Interviewer: The surface this binder covers mixes two characters: oily side chains on strands and helices, and a rim of charged and polar ones. It belongs to a DUF6271 family protein from Vibrio lentus, possibly just one domain of it. The binder is a nanobody. Both chains are numbered sequentially from their first residue.

Target: MRNVCLSLPTNRECKEAIKLLAYEAEYANRKFDINIKLLILDTSPKLVAQDNQSVLQSLKNDLSIEIIYLNEKEQDKLISDIIKNSGVEKPEKATYLMSPKGVSYGACTNRAFLISSAMGCDILLRAGFHFE

Starting binder: QVQLVESGGGLVQAGGSLRLSCAASGRTFSFYSMGWFRQAPGKERDIVAAISAILGDIYYADSVKGRFTISRDNAKNTVYLQMNSLKPEDTAVYYCNADTIFPDFNDMKGSWGQGTQVTVSS

Predicted structure:
């Protein structure tokens, strides 16, 4: 069975997008018997991120899919840990290049790849992009 | 969903110690906030301790602070509860909980284990 990660990177309020993606992923999981996980990578300011995350509590009882939400601090820590354990020659530089310090769209994509791989996913789909 | 199996419960005299373990399945363990809850007969299930997934923030109920220690080992997919200075009022079934949606230590929902009995005799 293929393990699919559907990712939503955001730096702004997106509660309705989260709901839409969660229900669509749940439908696809049930209809096509695909193991889908939803990964939300939120770099919004703290209060906006808390608000975005709050919608997931309301969805818990409706959904069987696995949903992972990471705020910016959690993303930074996780990426640093992955790189540190990888044995790469220049881990500090690799960590910086993967950082979502607000300006790098390439870093956001690379972080989604690393995190989805750590989740055990074979396929990464990004909202607004299809990518295998 | 993650599958959880608790172990390490038993009968112990007041003042004694026990170490509970909760083994988890799957590759996503490191993304789960983990908690220990307990339920005495006729009572609701109450939080005992929790540890967040990525950042490792820790919460303890006031009734166990200083006596219990929660820890996790992501390499072994296991969370632990070291229980020291046990009291008869600690007698309960102890449950392991895992949740990826909300690292809210006061309202952890998600996957639950089957529980392990801890009995502290006076």
């Amino acid at each position: 069975m293929r393990n699919v990660c559907l990712s939503l990177p955001t730096n702004r309020e997106c509660k309705e997008a989260i709901k839409l993606l969660a229900y669509e992923a749940e439908y696809a999981n049930r209809k096509f018997d695909i193991n889908i996980k939803l990964l939300i990578l939120d770099t919004s300011p703290k209060l906006v991120a808390q608000d975005n995350q709050s919608v997931l509590q309301s969805l818990k009882n409706d959904l069987s899919i696995e949903i992972i939400y990471l705020n910016e601090k959690e993303q930074d820590k996780l990426i640093s840990d992955i790189i540190k354990n990888s044995g790469v020659e220049k881990p500090e530089k690799a960590t910086y290049l993967m950082s979502p310090k607000g300006v790098s769209y390439g870093a956001c994509t690379n972080r989604a790849f690393l995190i989805s791989s750590a989740m055990g996913c074979d396929i990464l789909l990004r909202a607004g992009f299809h990518f295998e | 969903q993650v599958q959880l199996v608790e172990s390490g419960g038993g009968l112990v005299q007041a003042g004694g110690s026990l170490r509970l373990s909760c083994a988890a399945s799957g590759r996503t363990f490191s993304f789960y906030s983990m908690g220990w809850f307990r339920q005495a007969p006729g009572k609701e299930r109450d939080i005992v301790a929790a540890i967040s997934a990525i950042l490792g923030d820790i919460y303890y109920a006031d009734s166990v602070k200083g006596r219990f220690t929660i820890s996790r080992d992501n390499a072994k997919n296991t969370v632990y509860l070291q229980m020291n200075s046990l009291k008869p009022e600690d007698t309960a079934v102890y449950y392991c909980n895992a949740d990826t949606i909300f690292p809210d230590f006061n309202d952890m929902k998600g996957s639950w284990g089957q529980g392990t009995q801890v009995t502290v005799s006076s």

Interviewer: How does the starting design sit on that surface, and how far can we trust the picture?

Designer: Every pose and every effect on binding here is the output of a structure prediction model, not a laboratory measurement. In the model, the binder's Phe31 (CDR1) lies against the target's Ile68, Leu78, Ile115, Ala118 and Met119. Tyr32 hydrogen-bonds to Glu66. In CDR2, Ile54 and Leu55 rest on the helix carrying Lys73, Glu74, Lys77 and Leu78. In CDR3, Asp99 forms a salt bridge with Lys60, the Thr100 side chain hydrogen-bonds to the backbone of Ile67, and Ile101 sits by Leu56 and Lys60.

Interviewer: Start in CDR3. True or false: the Pro103Val variant is predicted to bind the target less tightly than the starting design does.

Designer: False; it is predicted to bind more tightly, and it becomes the best design so far. Pro103 has no steady contact with the target, whereas Val103 rests against the target's Gln57. Phe31 also picks up Leu70, and Ile101 picks up Ile67. The new side-chain contact probably helps, though the model can't apportion the gain.

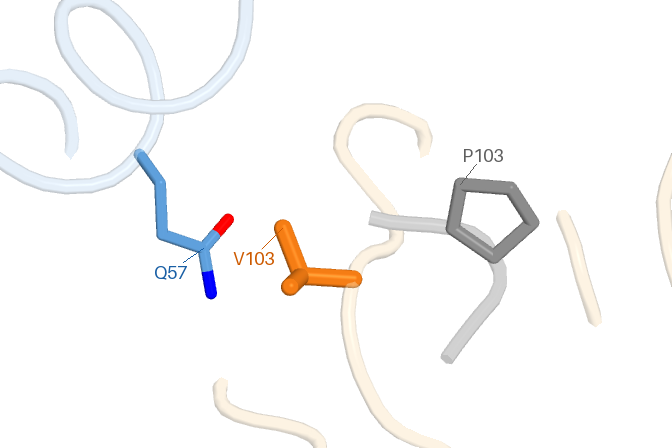
Close-up of Pro103Val, with the old side chain in gray, the new one in orange and the target's Gln57 in blue. Dashes in these pictures mark polar contacts in a single prediction; the text goes by what most predictions agree on, which may be fewer bonds.

Interviewer: Next, three replacements together: Leu55Lys/Asp99Glu/Ile101Leu. Are they bad news for predicted binding?

Designer: Yes, predicted binding suffers badly, and the best design so far stays. The model no longer settles on a reliable pose, so there are no new contacts to read. Before, Leu55 lay on Lys73, Glu74 and Lys77, Asp99 paired with Lys60, and Ile101 touched Leu56, Gln57, Lys60 and Ile67. Lys55 would bring positive charge near two target lysines, a plausible problem, but this variant can't say which replacement does the damage.

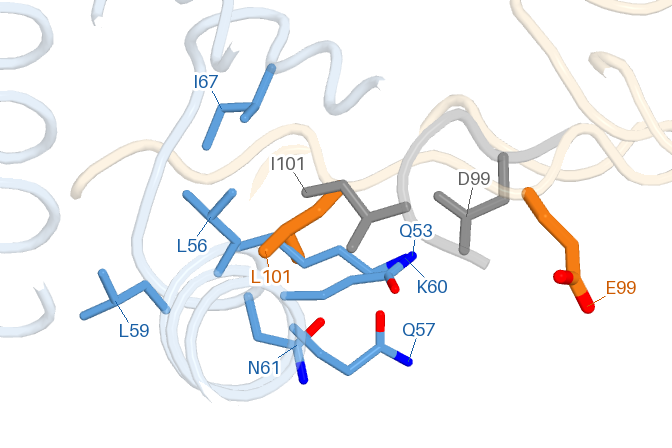
Close-up of Ile101Leu and Asp99Glu near the target's Leu56, Gln57, Lys60 and Ile67.

Interviewer: Is predicted binding lower or higher after Tyr32Pro, in CDR1?

Designer: Lower, by a large margin, so it isn't carried forward. Tyr32 both touches the target's Glu66 and hydrogen-bonds to it. With Pro32 the predicted pose falls apart. Proline's side chain has no polar group, so it can't replace that hydrogen bond, which is a likely part of the loss.

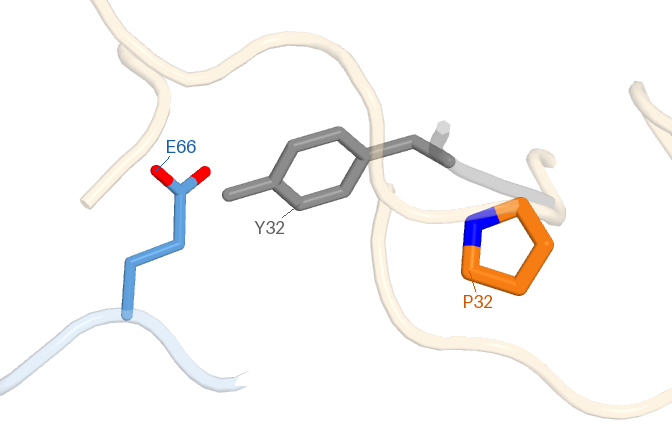
Close-up of Tyr32Pro beside the target's Glu66.

Interviewer: True or false: Tyr32Arg/Lys109Asp/Gly110Tyr would cost the binder some of its predicted binding.

Designer: True, and the predicted loss is large; the best design so far is unchanged. Yet the contacts look busy. Arg32 forms a salt bridge with Glu66 and touches Ile68, the backbone of Asp109 hydrogen-bonds to Asn61, and Tyr110 rests on Gln57. Against that, Phe31 loses Leu70 and Ile115, and Thr28 loses Met119. Weaker oily contact may contribute, but the contacts don't fully explain the result, and the three replacements can't be separated.

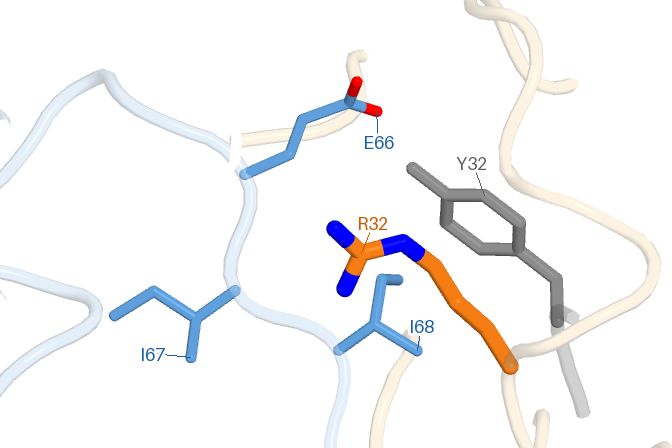
Close-up of Tyr32Arg near the target's Glu66, Ile67 and Ile68.

Interviewer: Is the Phe31Met variant predicted to be the better binder here?

Designer: No, it is predicted to be far worse, and it is set aside. In the best design so far, Phe31 reaches Ile68, Leu70, Leu78, Ile115, Ala118 and Met119. Met31 keeps only Ile68 and Met119. Methionine is oily too, so the likely shortfall is the broad aromatic ring.

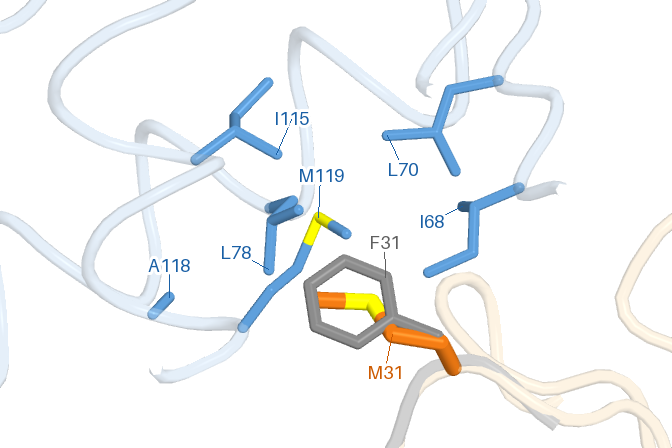
Close-up of Phe31Met among the target's Ile68, Leu70, Leu78, Ile115, Ala118 and Met119.

Interviewer: One residue earlier, then. True or false: the Ser30Arg variant is predicted to bind less tightly than the best design so far.

Designer: False; it is predicted to bind more tightly, and it takes over as the best design so far. Ser30 makes no lasting contact with the target, while Arg30 lies against Leu78. The longer side chain probably helps simply by reaching the surface.

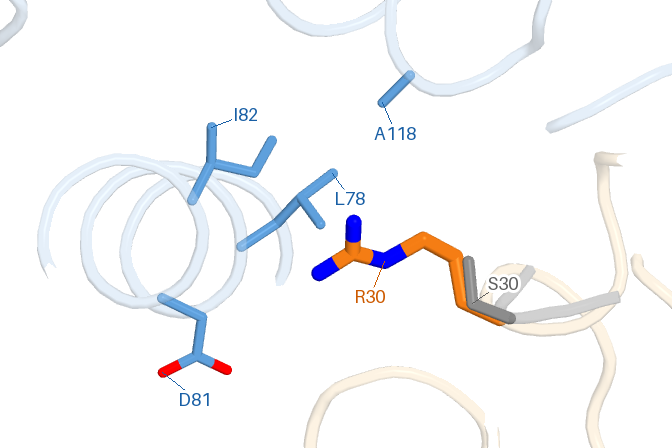
Close-up of Ser30Arg near the target's Leu78, Asp81, Ile82 and Ala118.

Interviewer: Back to position 103. Is Val103Ser bad news for predicted binding?

Designer: No, it's neutral news: predicted binding is about the same, and the best design so far keeps Val103. The valine rests on Gln53 and Gln57; Ser103 only grazes them. Those contacts presumably carry little weight, as this spot lies beside polar glutamines.

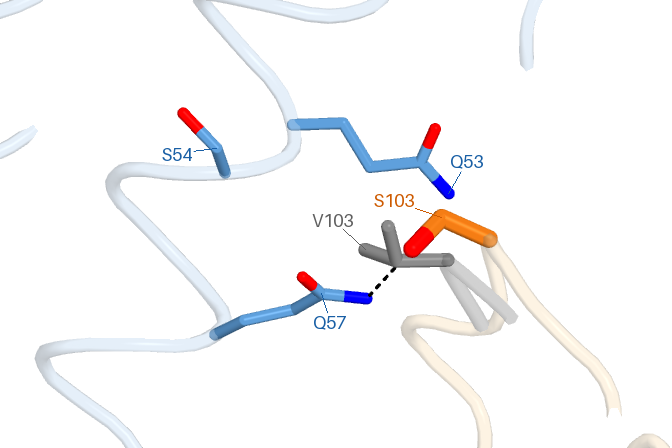
Close-up of Val103Ser near the target's Gln53, Ser54 and Gln57.

Interviewer: In CDR2, is predicted binding lower or higher after Ile54Lys?

Designer: Much lower, so Ile54 stays. It touches Glu74, Lys77 and Leu78, and with Lys54 the model finds no dependable pose. A charged side chain is a poor match for Leu78 and would sit near the positive Lys77; Glu74 close by evidently doesn't make up for that.

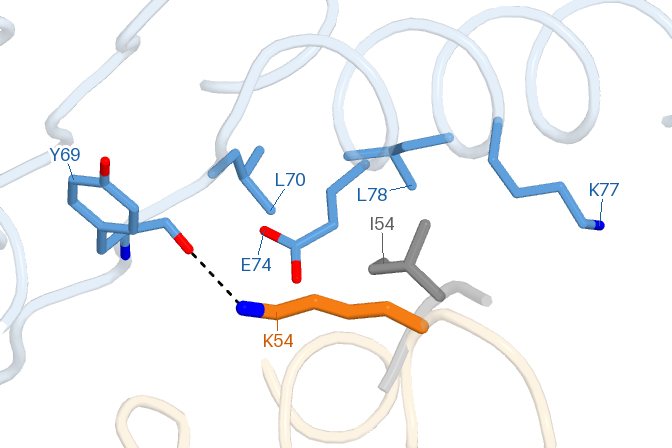
Close-up of Ile54Lys near the target's Tyr69, Leu70, Glu74, Lys77 and Leu78.

Interviewer: True or false: Phe31Leu would cost the binder some of its predicted binding.

Designer: True, a great deal of it, and the variant is dropped. Leu31 holds on to Leu78 and Met119 but loses Ile68, Leu70, Ile115 and Ala118. Nearby, Thr28 gives up Lys37 and Glu66, including its hydrogen bond to Glu66. Lys109 gains contact with Lys60, which doesn't compensate. Leucine is probably too small to cover this oily patch.

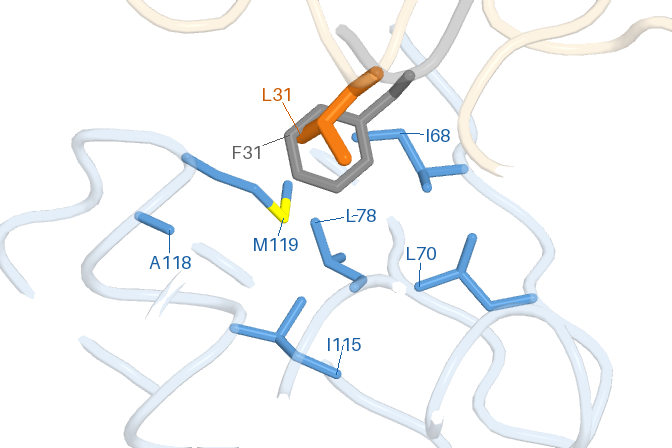
Close-up of Phe31Leu among the target's Ile68, Leu70, Leu78, Ile115, Ala118 and Met119.

Interviewer: Is the Phe31His/Asp99Asn/Phe102His variant predicted to be the better binder?

Designer: No, it is predicted to be far worse, and the best design so far stands. No trustworthy pose remains. His31 would put a more polar ring in the oily patch, and Asn99 has no charge with which to keep the salt bridge to Lys60. Phe102 only brushed Gln53 beforehand. Any of the three could be involved, and nothing here isolates one.

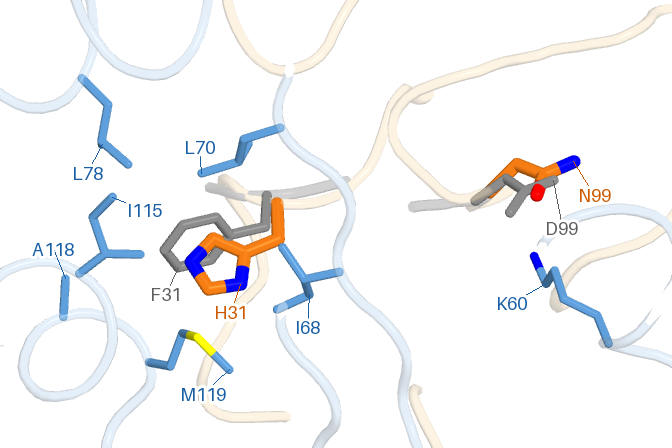
Close-up of Phe31His and Asp99Asn, with the target's Lys60, Ile68, Leu78 and Met119 among the residues drawn.

Interviewer: True or false: the Phe31Ile variant is predicted to bind less tightly than the best design so far.

Designer: True, far less tightly, so Phe31 remains. The pose is lost, along with all six of phenylalanine's contacts. Isoleucine is oily but smaller and has no ring, so as with methionine and leucine, oiliness alone seems not to be enough.

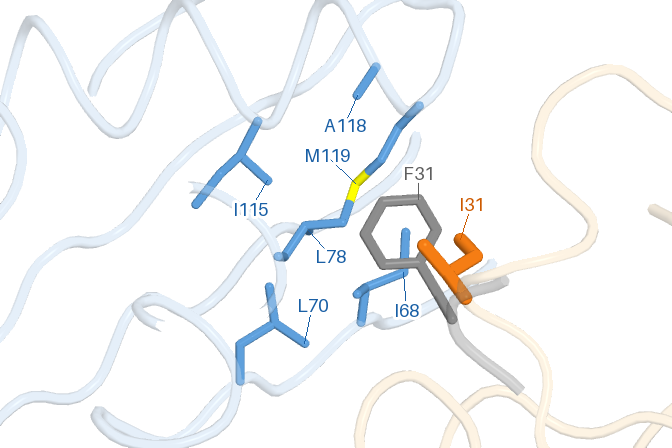
Close-up of Phe31Ile among the target's Ile68, Leu70, Leu78, Ile115, Ala118 and Met119.

Interviewer: Asp99Glu now stands alone. Is it bad news for predicted binding?

Designer: No, it's neutral: predicted binding is roughly equal, and Asp99 is kept. Glu99 carries the same negative charge and forms the same salt bridge with Lys60. That makes it an unlikely sole culprit in the earlier triple variant.

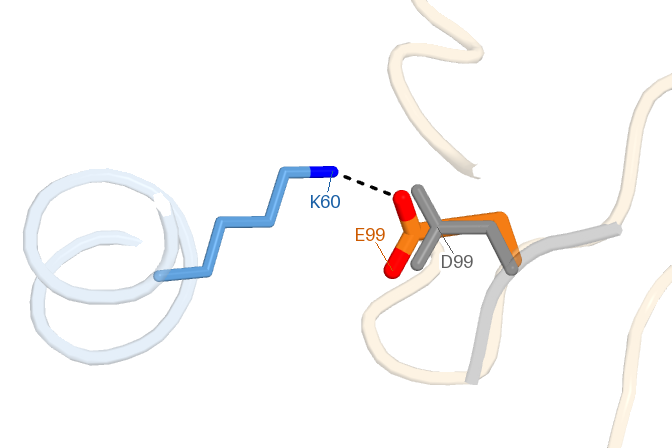
Close-up of Asp99Glu beside the target's Lys60.

Interviewer: Is predicted binding lower or higher after Phe31Met/Tyr32Arg/Ile54Glu?

Designer: Far lower, and nothing is carried forward. The model has no reliable pose to offer. Phe31Met alone already gave a large predicted loss, so it probably contributes. Glu54 would also place negative charge near the target's Glu74, but the shares of Tyr32Arg and Ile54Glu stay unknown.

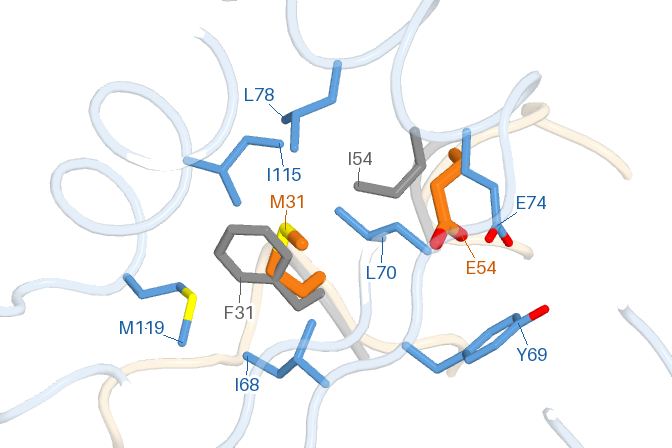
Close-up of Phe31Met and Ile54Glu, with the target's Ile68, Glu74, Leu78 and Met119 among the residues drawn.

Interviewer: True or false: Thr100Asp would cost the binder some of its predicted binding.

Designer: True, and the predicted cost is large, so Thr100 stays. Its side chain hydrogen-bonds to the backbone of Ile67 and touches Ile68. With Asp100 the pose is no longer dependable. A negative charge beside oily Ile68 is a plausible reason.

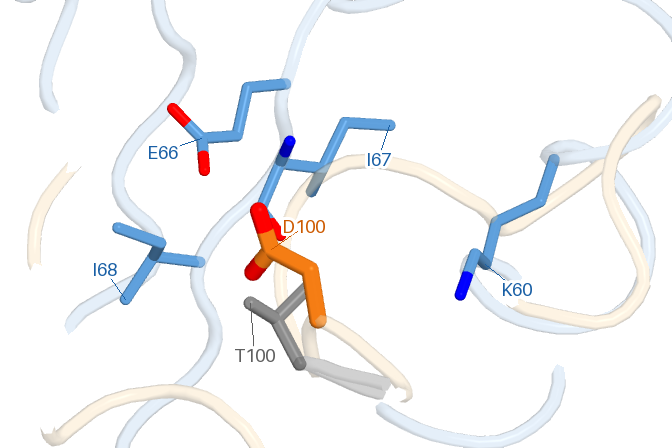
Close-up of Thr100Asp near the target's Lys60, Glu66, Ile67 and Ile68.

Interviewer: Is the Leu55Met/Thr100Ser/Val103Ser variant predicted to be the better binder?

Designer: Yes, it is predicted to be better, and it becomes the best design so far. Met55 keeps Lys73, Glu74 and Lys77. Ser100 keeps its hydrogen bond to Ile67 and its contact with Ile68, and adds a backbone-to-backbone hydrogen bond with Tyr69. The Ile101 backbone gains one to Gln57, while Asp99 loses its salt bridge with Lys60. Val103Ser alone was neutral, so the gain more likely involves the other two, though neither is isolated.

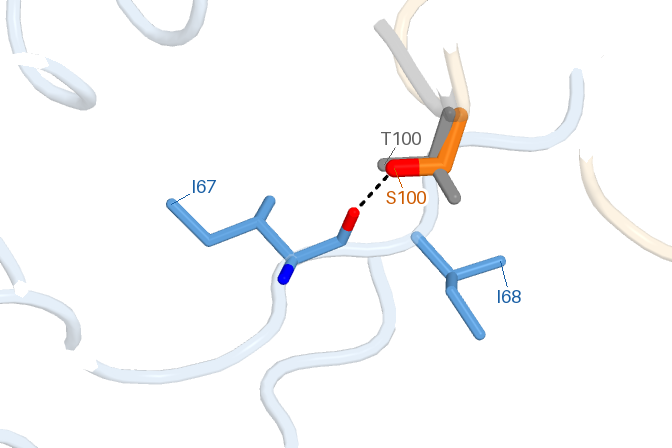
Close-up of Thr100Ser near the target's Ile67 and Ile68.

Interviewer: So which design ends up on top?

Designer: That one, predicted to bind far better than the starting design. It differs from the start by Ser30Arg, Leu55Met, Thr100Ser and Pro103Ser.

Final binder: QVQLVESGGGLVQAGGSLRLSCAASGRTFRFYSMGWFRQAPGKERDIVAAISAIMGDIYYADSVKGRFTISRDNAKNTVYLQMNSLKPEDTAVYYCNADSIFSDFNDMKGSWGQGTQVTVSS

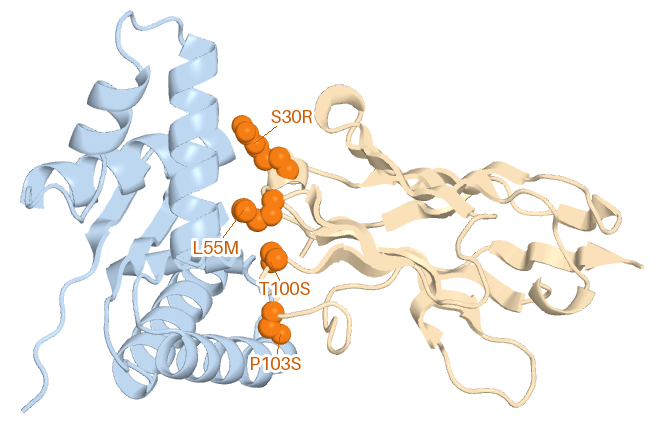
The whole final complex, with the target in pale blue, the binder in pale orange and the side chains that differ from the start as orange spheres.

Interviewer: What does this target want from a binder?

Designer: The predictions favor a phenylalanine at 31, filling the oily patch of Ile68, Leu70, Leu78, Ile115, Ala118 and Met119. Methionine, leucine and isoleucine each fail there alone; histidine was seen only in a failing combination. They favor tyrosine at 32, facing Glu66: proline fails, and arginine appears only in failing combinations.

On the helix with Glu74 and Lys77, they favor an oily side chain at 54. Lysine fails there, and glutamate fails in company. Position 55 accepts leucine or methionine, while lysine is suspect but never tested alone.

At 100, a small hydroxyl side chain, threonine or serine, suits the strand at Ile67 and Ile68; aspartate doesn't. Position 99 takes aspartate or glutamate equally, and its salt bridge to Lys60 looks dispensable, since the final model lacks it. Position 103 is forgiving: valine improves on proline, and serine matches valine. Arginine at 30 is favored over serine, though its contact with Leu78 isn't among the steady ones in the final model, so its role is less certain.

Above all, avoid shrinking the ring at 31 or putting charge at 54 or 100.